The surface that the binder covers is made mostly of loops and short stretches of helix. It offers a nonpolar patch of phenylalanine, proline and leucine, several serines, exposed backbone groups and an arginine. It belongs to a ribosomal protein eL8/eL30/eS12/Gadd45 domain-containing protein from a Candidatus Bathyarchaeota archaeon.

The target sequence is: MEATMAEKASLSSRLELLAKTGSFVAGFNEVYRLLLRGKLEGVIYVSSLPKPLLNKLSNAIELSKTPAVVYEGSRVVLGKALNLKHPASVIGILSQGESGILEDIKQNVKQG

The starting design, a helical minibinder of 84 residues, is: SNKMSLEEIKENAELVVQMIANEPKEIDIFLSKGKDEQIDMLMDMPKHEFGGMDDPEIEKNVEKAIKDNYDKYVKKVKEAKAAQ

Co-folded model of the target and the binder:
């Protein structure tokens, strides 16, 4: 139980390092398009994603065999963690850089 | 170019409203705002989540669609608050 909260804090720190040293795309449509092309190394999405979008995203994640994790914070907090000037509901990782975020995603793979 | 239709604009706005309605903290933030700020919040999401907002004509059409359906969208968020 307590490990889940520590993992959330760790994920937030990983996101900041991803923003500084890696590359990612933000937003449902861009992530979905890249997933279908097999271009992403990982996906992060908020639990508040509407069911039609979650269903589409989950199917694309399955077909592309892309590691994915649910972010338990809001769109606003996720955007801020990545130093975006706007909220984001879905993040696609092109390169983790030095963040180590893909290892965290693979250890805590949860499909919404 | 890949321009949004009116149907896509309405669908995206409803998805945005559902995103807000799915999160108690977002419900509270949204309902704490006045009408103009609520409309600004609803305008921002299609730009960053769905793309296709770089054209001023599309942005104007999105704003109109949100304004035309404002009472419906606020009612949905209020109903989500009441269901907590």
């Amino acid at each position: 139980m307590e490990a889940t909260m520590a993992e959330k804090a760790s994920l937030s720190s990983r996101l900041e390092l991803l923003a500084k040293t890696g590359s990612f795309v933000a937003g449902f449509n861009e992530v979905y398009r890249l997933l279908l092309r097999g271009k992403l190394e990982g996906v992060i999405y908020v639990s508040s994603l509407p069911k039609p979008l979650l269903n589409k995203l989950s199917n694309a994640i399955e077909l592309s065999k892309t590691p994915a994790v649910v972010y338990e914070g809001s769109r606003v907090v996720l955007g801020k963690a990545l130093n975006l000037k706007h909220p984001a509901s879905v993040i696609g990782i092109l390169s983790q850089g030095e963040s180590g975020i893909l290892e965290d995603i693979k250890q805590n793979v949860k499909q919404g | 170019s890949n321009k949004m239709s009116l149907e896509e604009i309405k669908e995206n706005a409803e998805l945005v409203v559902q995103m807000i309605a799915n999160e108690p903290k977002e419900i509270d933030i949204f309902l704490s705002k006045g009408k103009d700020e609520q409309i600004d919040m609803l305008m921002d999401m299609p730009k960053h989540e769905f793309g296709g907002m770089d054209d001023p004509e599309i942005e104007k059409n999105v704003e109109k669609a949100i304004k035309d359906n404002y009472d419906k969208y606020v009612k949905k968020v209020k109903e989500a608050k009441a269901a907590q």

All structures and binding effects described here come from computed models of the complex, and none has been measured. Each mutant is made from, and compared with, the reference, meaning the best design so far. The starting design is the first reference.

The first mutant combines N22Q and M45W. Asn22, in the binder's first helix, hydrogen bonds to the backbone of target Ser48, while Met45, in its third helix, rests against target Arg75. The mutant scores far below the reference. It has no reliably modelled placement, so there are no new contacts to inspect. Both side chains grow, and crowding at either site is a possible cause.

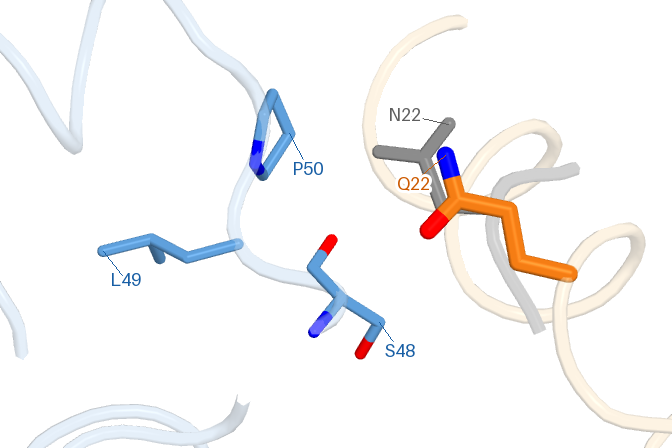
N22Q is shown with the old side chain in gray, the new one in orange and target Ser48, Leu49 and Pro50 in blue. Here and below, any dashes link polar atoms that lie close in one sampled model; the text counts only contacts that most of the models share.

M45L and E49D both alter the third helix. Binder Met45 touches target Arg75, and binder Glu49 forms a salt bridge with that arginine as well as hydrogen bonds to target Phe28, Asn29 and Ser89. The pair is predicted to be strongly deleterious, and no dependable complex emerges. Aspartate keeps the charge but is a methylene shorter, so it may fail to reach these partners, although the leucine could also contribute.

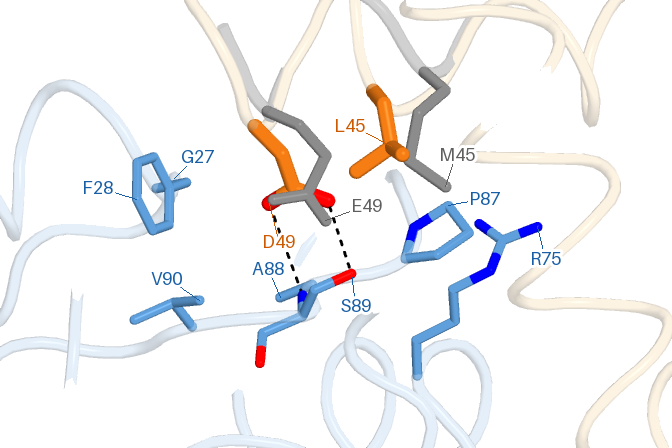
E49D and M45L are shown near target Phe28, Arg75 and Ser89.

Next come Q18L and F50Y. Gln18, in the first helix, lies against target Pro50, and Phe50, in the third, nestles among target Phe28, Asn29 and Leu53. This mutant is predicted to bind far worse. Its position on the target is uncertain. Tyrosine adds a hydroxyl that may be costly to bury in a largely nonpolar site, but the two mutations cannot be judged separately.

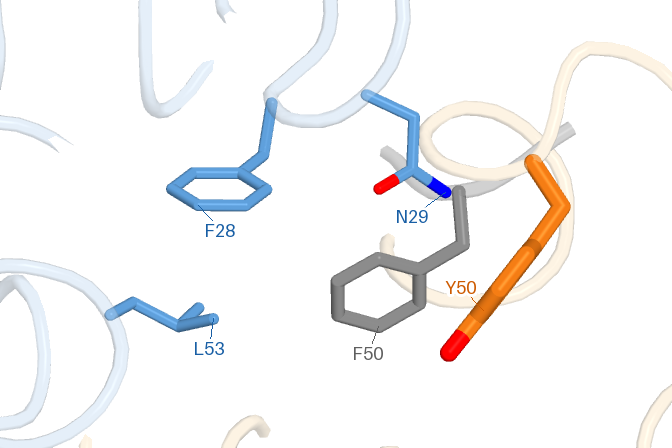
F50Y is shown with target Phe28, Asn29 and Leu53.

E26L and F50I replace Glu26, a second-helix residue paired with target Arg75, and the ring that meets target Phe28 and Leu53. The modelled interface deteriorates sharply, leaving no trustworthy arrangement of the two proteins. Leucine cannot form a salt bridge, and branched isoleucine is a poor mimic of a flat ring, so either change could be responsible.

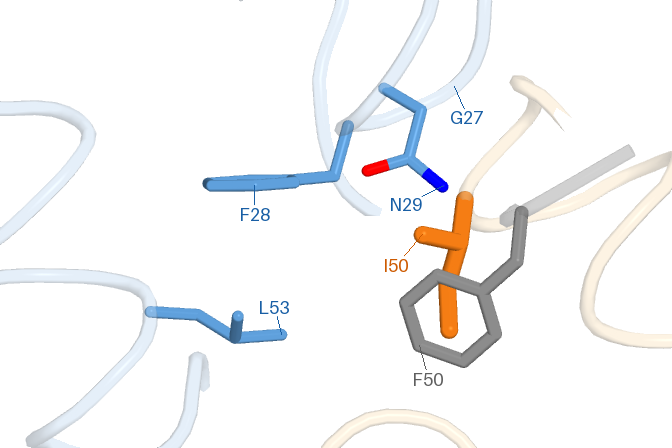
F50I appears beside target Gly27, Phe28, Asn29 and Leu53.

M19Q and E26D change the first-helix methionine that touches target Pro50 and the glutamate paired with target Arg75. The result scores below the reference. Binder Gln19 hydrogen bonds to target Ser48 and touches Pro50 and Arg75, and binder Asp26 keeps the salt bridge. Elsewhere, however, binder Glu49 loses its bridge to target Arg75, and binder Phe50 loses its packing against target Phe28. These losses probably outweigh the local gains, a reason to inspect the whole interface after any mutation.

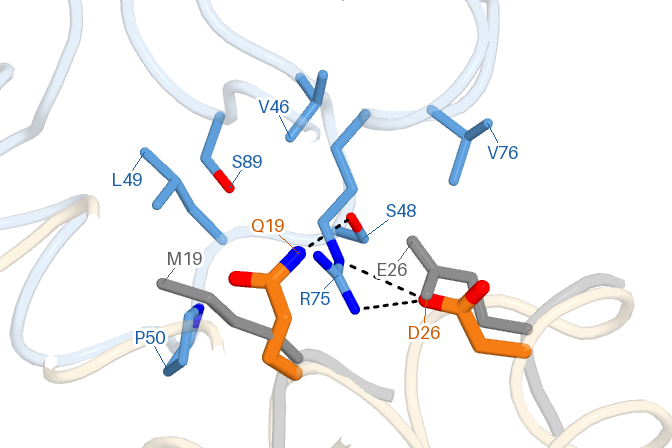
M19Q and E26D are shown with target Ser48, Pro50 and Arg75.

K25M replaces a lysine in the second helix that has no lasting contact with the target. The modelled interface improves, and this mutant becomes the reference. Binder Met25 only grazes target Ser74, and binder Glu49 loses its packing against target Ser89, so these contacts hardly explain the gain. Removing a positive charge in the neighbourhood of target Arg75 may help.

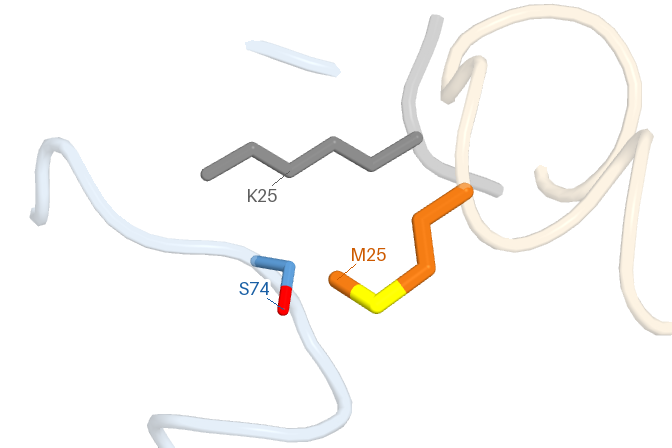
K25M is shown next to target Ser74.

With Met25 in place, E26S and F50E alter the binder's salt bridge to target Arg75 and its aromatic contact with target Phe28, Asn29 and Leu53. The combination is predicted to be highly deleterious. The binder cannot be placed with any certainty, plausibly because it gives up a charge pair while also bringing a carboxylate to a nonpolar patch.

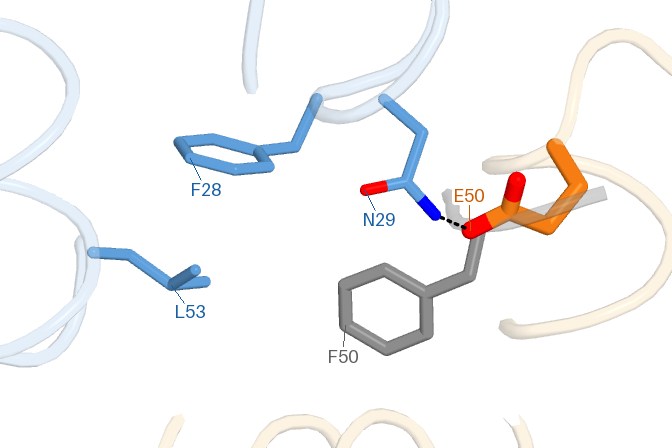
F50E is drawn among target Phe28, Asn29 and Leu53.

Another mutant carries Q18H and E23M. Binder Gln18 touches target Pro50. Glu23, in the loop between the binder's first two helices, now lies against target Ser48, Ser74 and Arg75, hydrogen bonding to Ser48 and the Arg75 backbone. The mutant scores far below the reference. His18 still meets target Pro50 and Met23 touches both serines, but the hydrogen bonds from position 23 vanish, and binder Asn22 lets go of target Ser48. The loss of polar contacts is the likely cost.

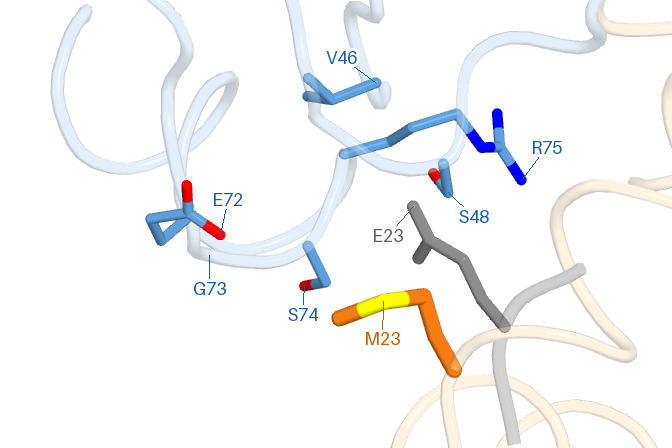
E23M is shown with target Ser48, Ser74 and Arg75.

E23L changes only that loop glutamate, with its hydrogen bonds to target Ser48 and Arg75. The mutant is predicted to bind much worse. Leu23 touches target Ser48 and Ser74 without hydrogen bonding, and binder Glu49 regains its packing against target Ser89 but loses its salt bridge to Arg75. This single mutation suggests that nonpolar contact cannot stand in for a carboxylate at position 23.

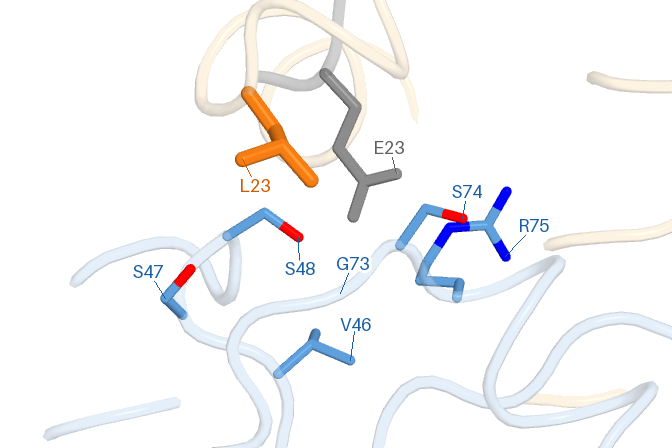
E23L appears near target Ser48, Ser74 and Arg75.

E26L, now on its own, replaces the second-helix glutamate that pairs with target Arg75. The modelled interface deteriorates greatly. Leu26 rests against target Arg75 and Val76, and the arginine changes partners, gaining contact with binder Met19 and a salt bridge to Glu23 while losing its bridge to Glu49. Binder Glu23 also stops packing against target Ser48. Glu26 may therefore help hold the arginine where the rest of the interface needs it.

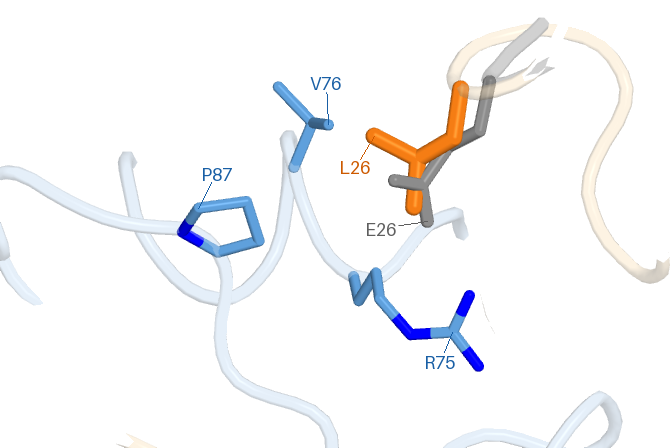
E26L is shown with target Arg75, Val76 and Pro87.

E23D shortens the loop residue that hydrogen bonds to target Ser48 and Arg75, while K72D reverses a charge in the fourth helix that has no regular target contact. The pair is predicted to be beneficial, and both mutations join K25M in the reference. Asp23 hydrogen bonds to target Ser74, binder Met25 settles against target Ser74 and Val77, and binder Glu49 again packs against target Ser89. The shorter acid may let the second helix sit closer. Asp72 stays out of contact, but an effect through overall charge cannot be excluded.

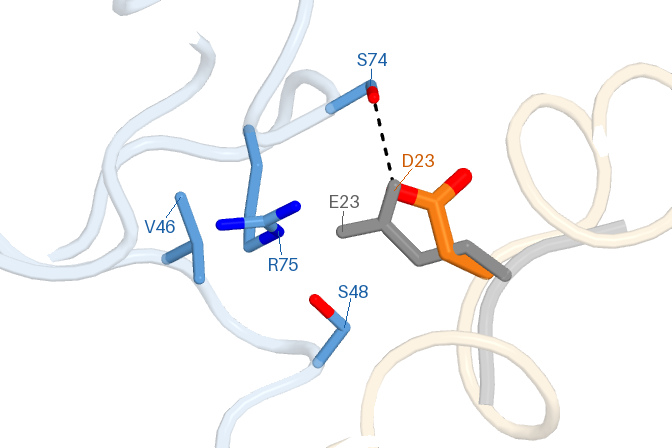
E23D is shown among target Val46, Ser48, Ser74 and Arg75.

M45Q and E49R change a methionine that at this stage just brushes target Arg75, and the glutamate that engages target Phe28, Asn29, Arg75 and Ser89. The mutant scores below the reference. It docks differently, with Gln45 hydrogen bonding to the backbone of target Leu35 and Leu36, and Arg49 to that of target Leu63, close to the like charge of Lys65. The charge reversal probably makes the original site unfavorable, so these contacts describe a different complex.

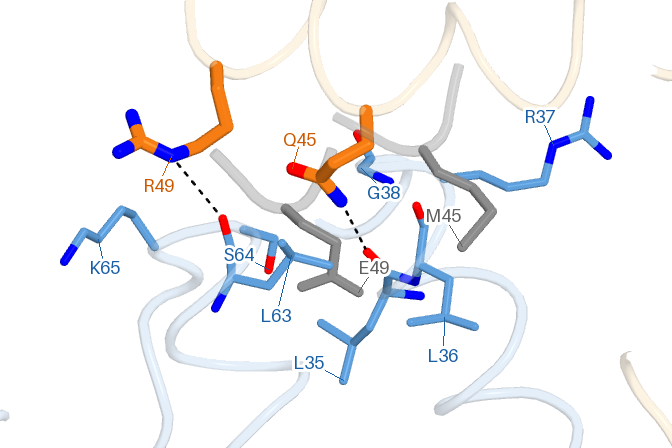
E49R and M45Q are shown near target Leu35, Leu36, Leu63 and Lys65, with the old binder laid onto the mutant's pose.

P46F and A65T fall in the third and fourth helices, where neither original residue makes a consistent contact with the target. This mutant is predicted to bind better, and both mutations are carried forward. Neither new side chain engages the target, although binder Leu15 gains a contact with target Pro52. The contacts leave the cause unclear. Replacing a helical proline could subtly adjust the binder's shape, but the threonine may matter too.

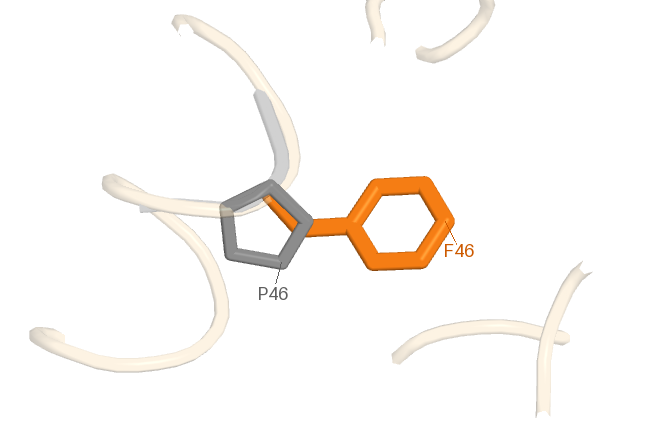
P46F is shown with no target residue close enough to be drawn.

H48Y and E49K alter neighbours in the third helix: His48 leans on target His86, and Glu49 bonds to target Phe28, Asn29, Arg75 and Ser89. The mutant falls far below the reference, and the model finds no convincing placement. Lysine would bring a positive charge toward the arginine and cannot accept hydrogen bonds as a carboxylate does. That is a likely explanation, though the tyrosine's share is unknown.

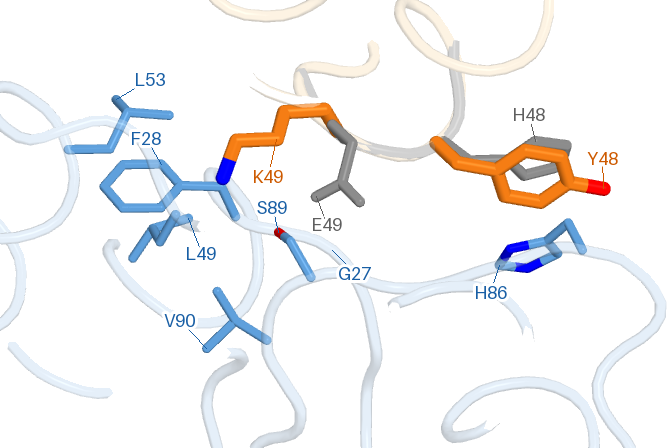
E49K and H48Y are laid onto the reference pose near target Phe28, His86 and Ser89.

D23H and H48T replace the loop aspartate bonded to target Ser74 and the histidine touching target His86. The modelled interface deteriorates. His23 contacts target Ser48 and Ser74 without a hydrogen bond, and Thr48 only skims the surface around target Phe28 and His86. Binder Met19 also loses target Arg75, and binder Met25 loses target Ser74 and Val77, which fits the idea that Asp23 helps seat its neighbours.

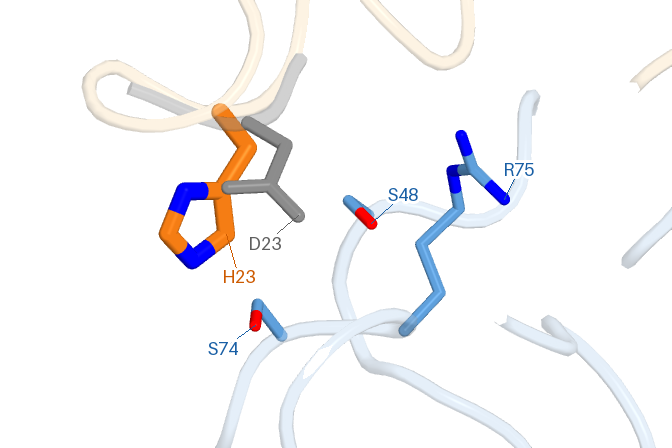
D23H is drawn beside target Ser48, Ser74 and Arg75.

N22E and E49K change the asparagine bonded to the backbone of target Ser48 and the glutamate that links target Arg75 and Ser89. Together they are predicted to be severely deleterious, with no credible docking arrangement. Every mutant that replaces Glu49 has fared worse, which suggests that both its charge and its length matter, although each also carries a second mutation.

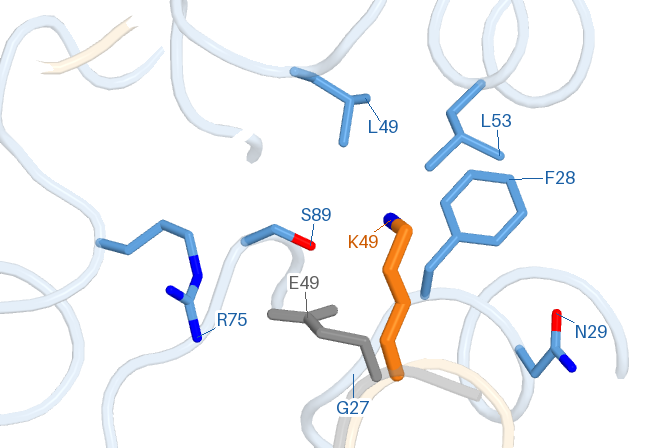
E49K is laid onto the reference pose near target Phe28, Asn29, Arg75 and Ser89.

L15V and D23L affect a first-helix leucine covering target Pro50, Pro52 and Leu53, and the aspartate bonded to target Ser74. The mutant is predicted to bind far worse. Val15 no longer reaches target Pro52, and Leu23 touches only target Ser48. Binder Met19 parts from target Arg75, and binder Met25 from target Ser74 and Val76. The earlier E23L result points to the loop leucine, though the smaller valine may add to the cost.

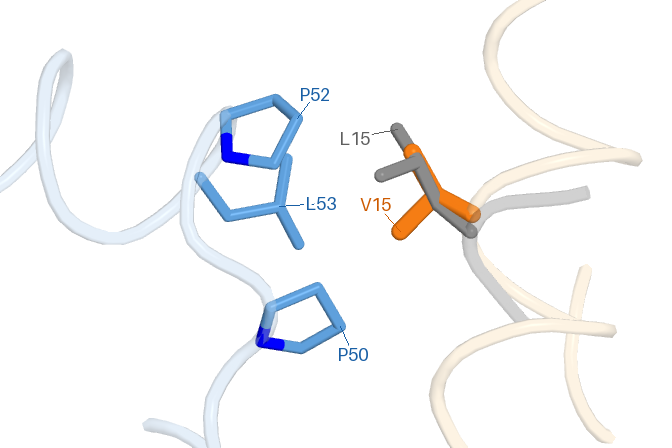
L15V is shown with target Pro50, Pro52 and Leu53.

Q18I replaces the first-helix glutamine lying against target Pro50. The mutation is predicted to be roughly neutral, and the reference stays unchanged. Ile18 touches the same proline, suggesting that this contact does not depend on the glutamine's amide.

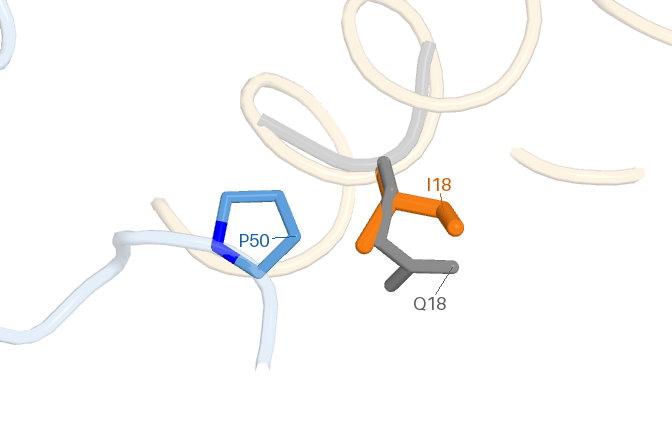
Q18I is shown beside target Pro50.

The best design overall carries E23D, K25M, P46F, A65T and K72D. It scores far above the starting design, and its interface is predicted with confidence.

Its sequence is: SNKMSLEEIKENAELVVQMIANDPMEIDIFLSKGKDEQIDMLMDMFKHEFGGMDDPEIEKNVEKTIKDNYDDYVKKVKEAKAAQ

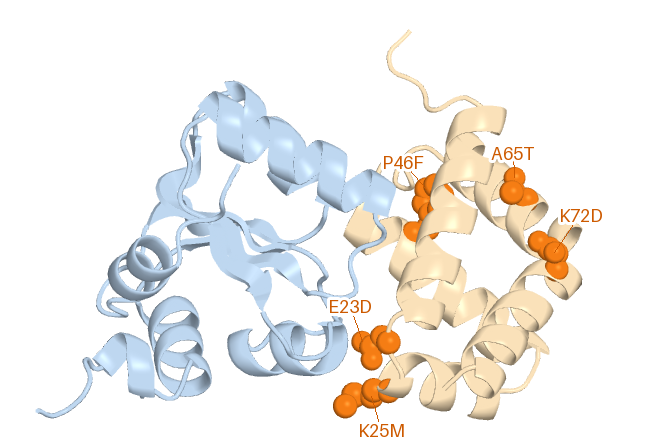
The final complex is shown with the target in pale blue, the binder in pale orange and the side chains that differ from the start as orange spheres.

For this target, the predictions favor a binder that meets Arg75 with acidic side chains. Binder Glu26 and Glu49 both pair with it, and Glu49 also ties the third helix to target Phe28, Asn29 and Ser89. Position 23 does best with an acid that can hydrogen bond to the nearby serines, aspartate in the best design, while binder Asn22 holds the backbone of target Ser48.

Around this polar centre, the models favor nonpolar contact: binder Phe50 against target Phe28 and Leu53, binder Leu15 and Met19 around target Pro50, and binder Met25 against target Val76 and Val77. Binder Met45 and His48 cover target Arg75 and His86 respectively, and position 18 accepts either glutamine or isoleucine. The evidence is most direct at positions 18, 23, 25 and 26, where single mutations isolate the effect.

The predictions argue against nonpolar replacements at binder positions 23 and 26 and, from paired mutations, against a shorter or positive residue at 49 or a tyrosine, isoleucine or glutamate at 50. A new contact is unlikely to pay off if it disturbs the network around target Arg75.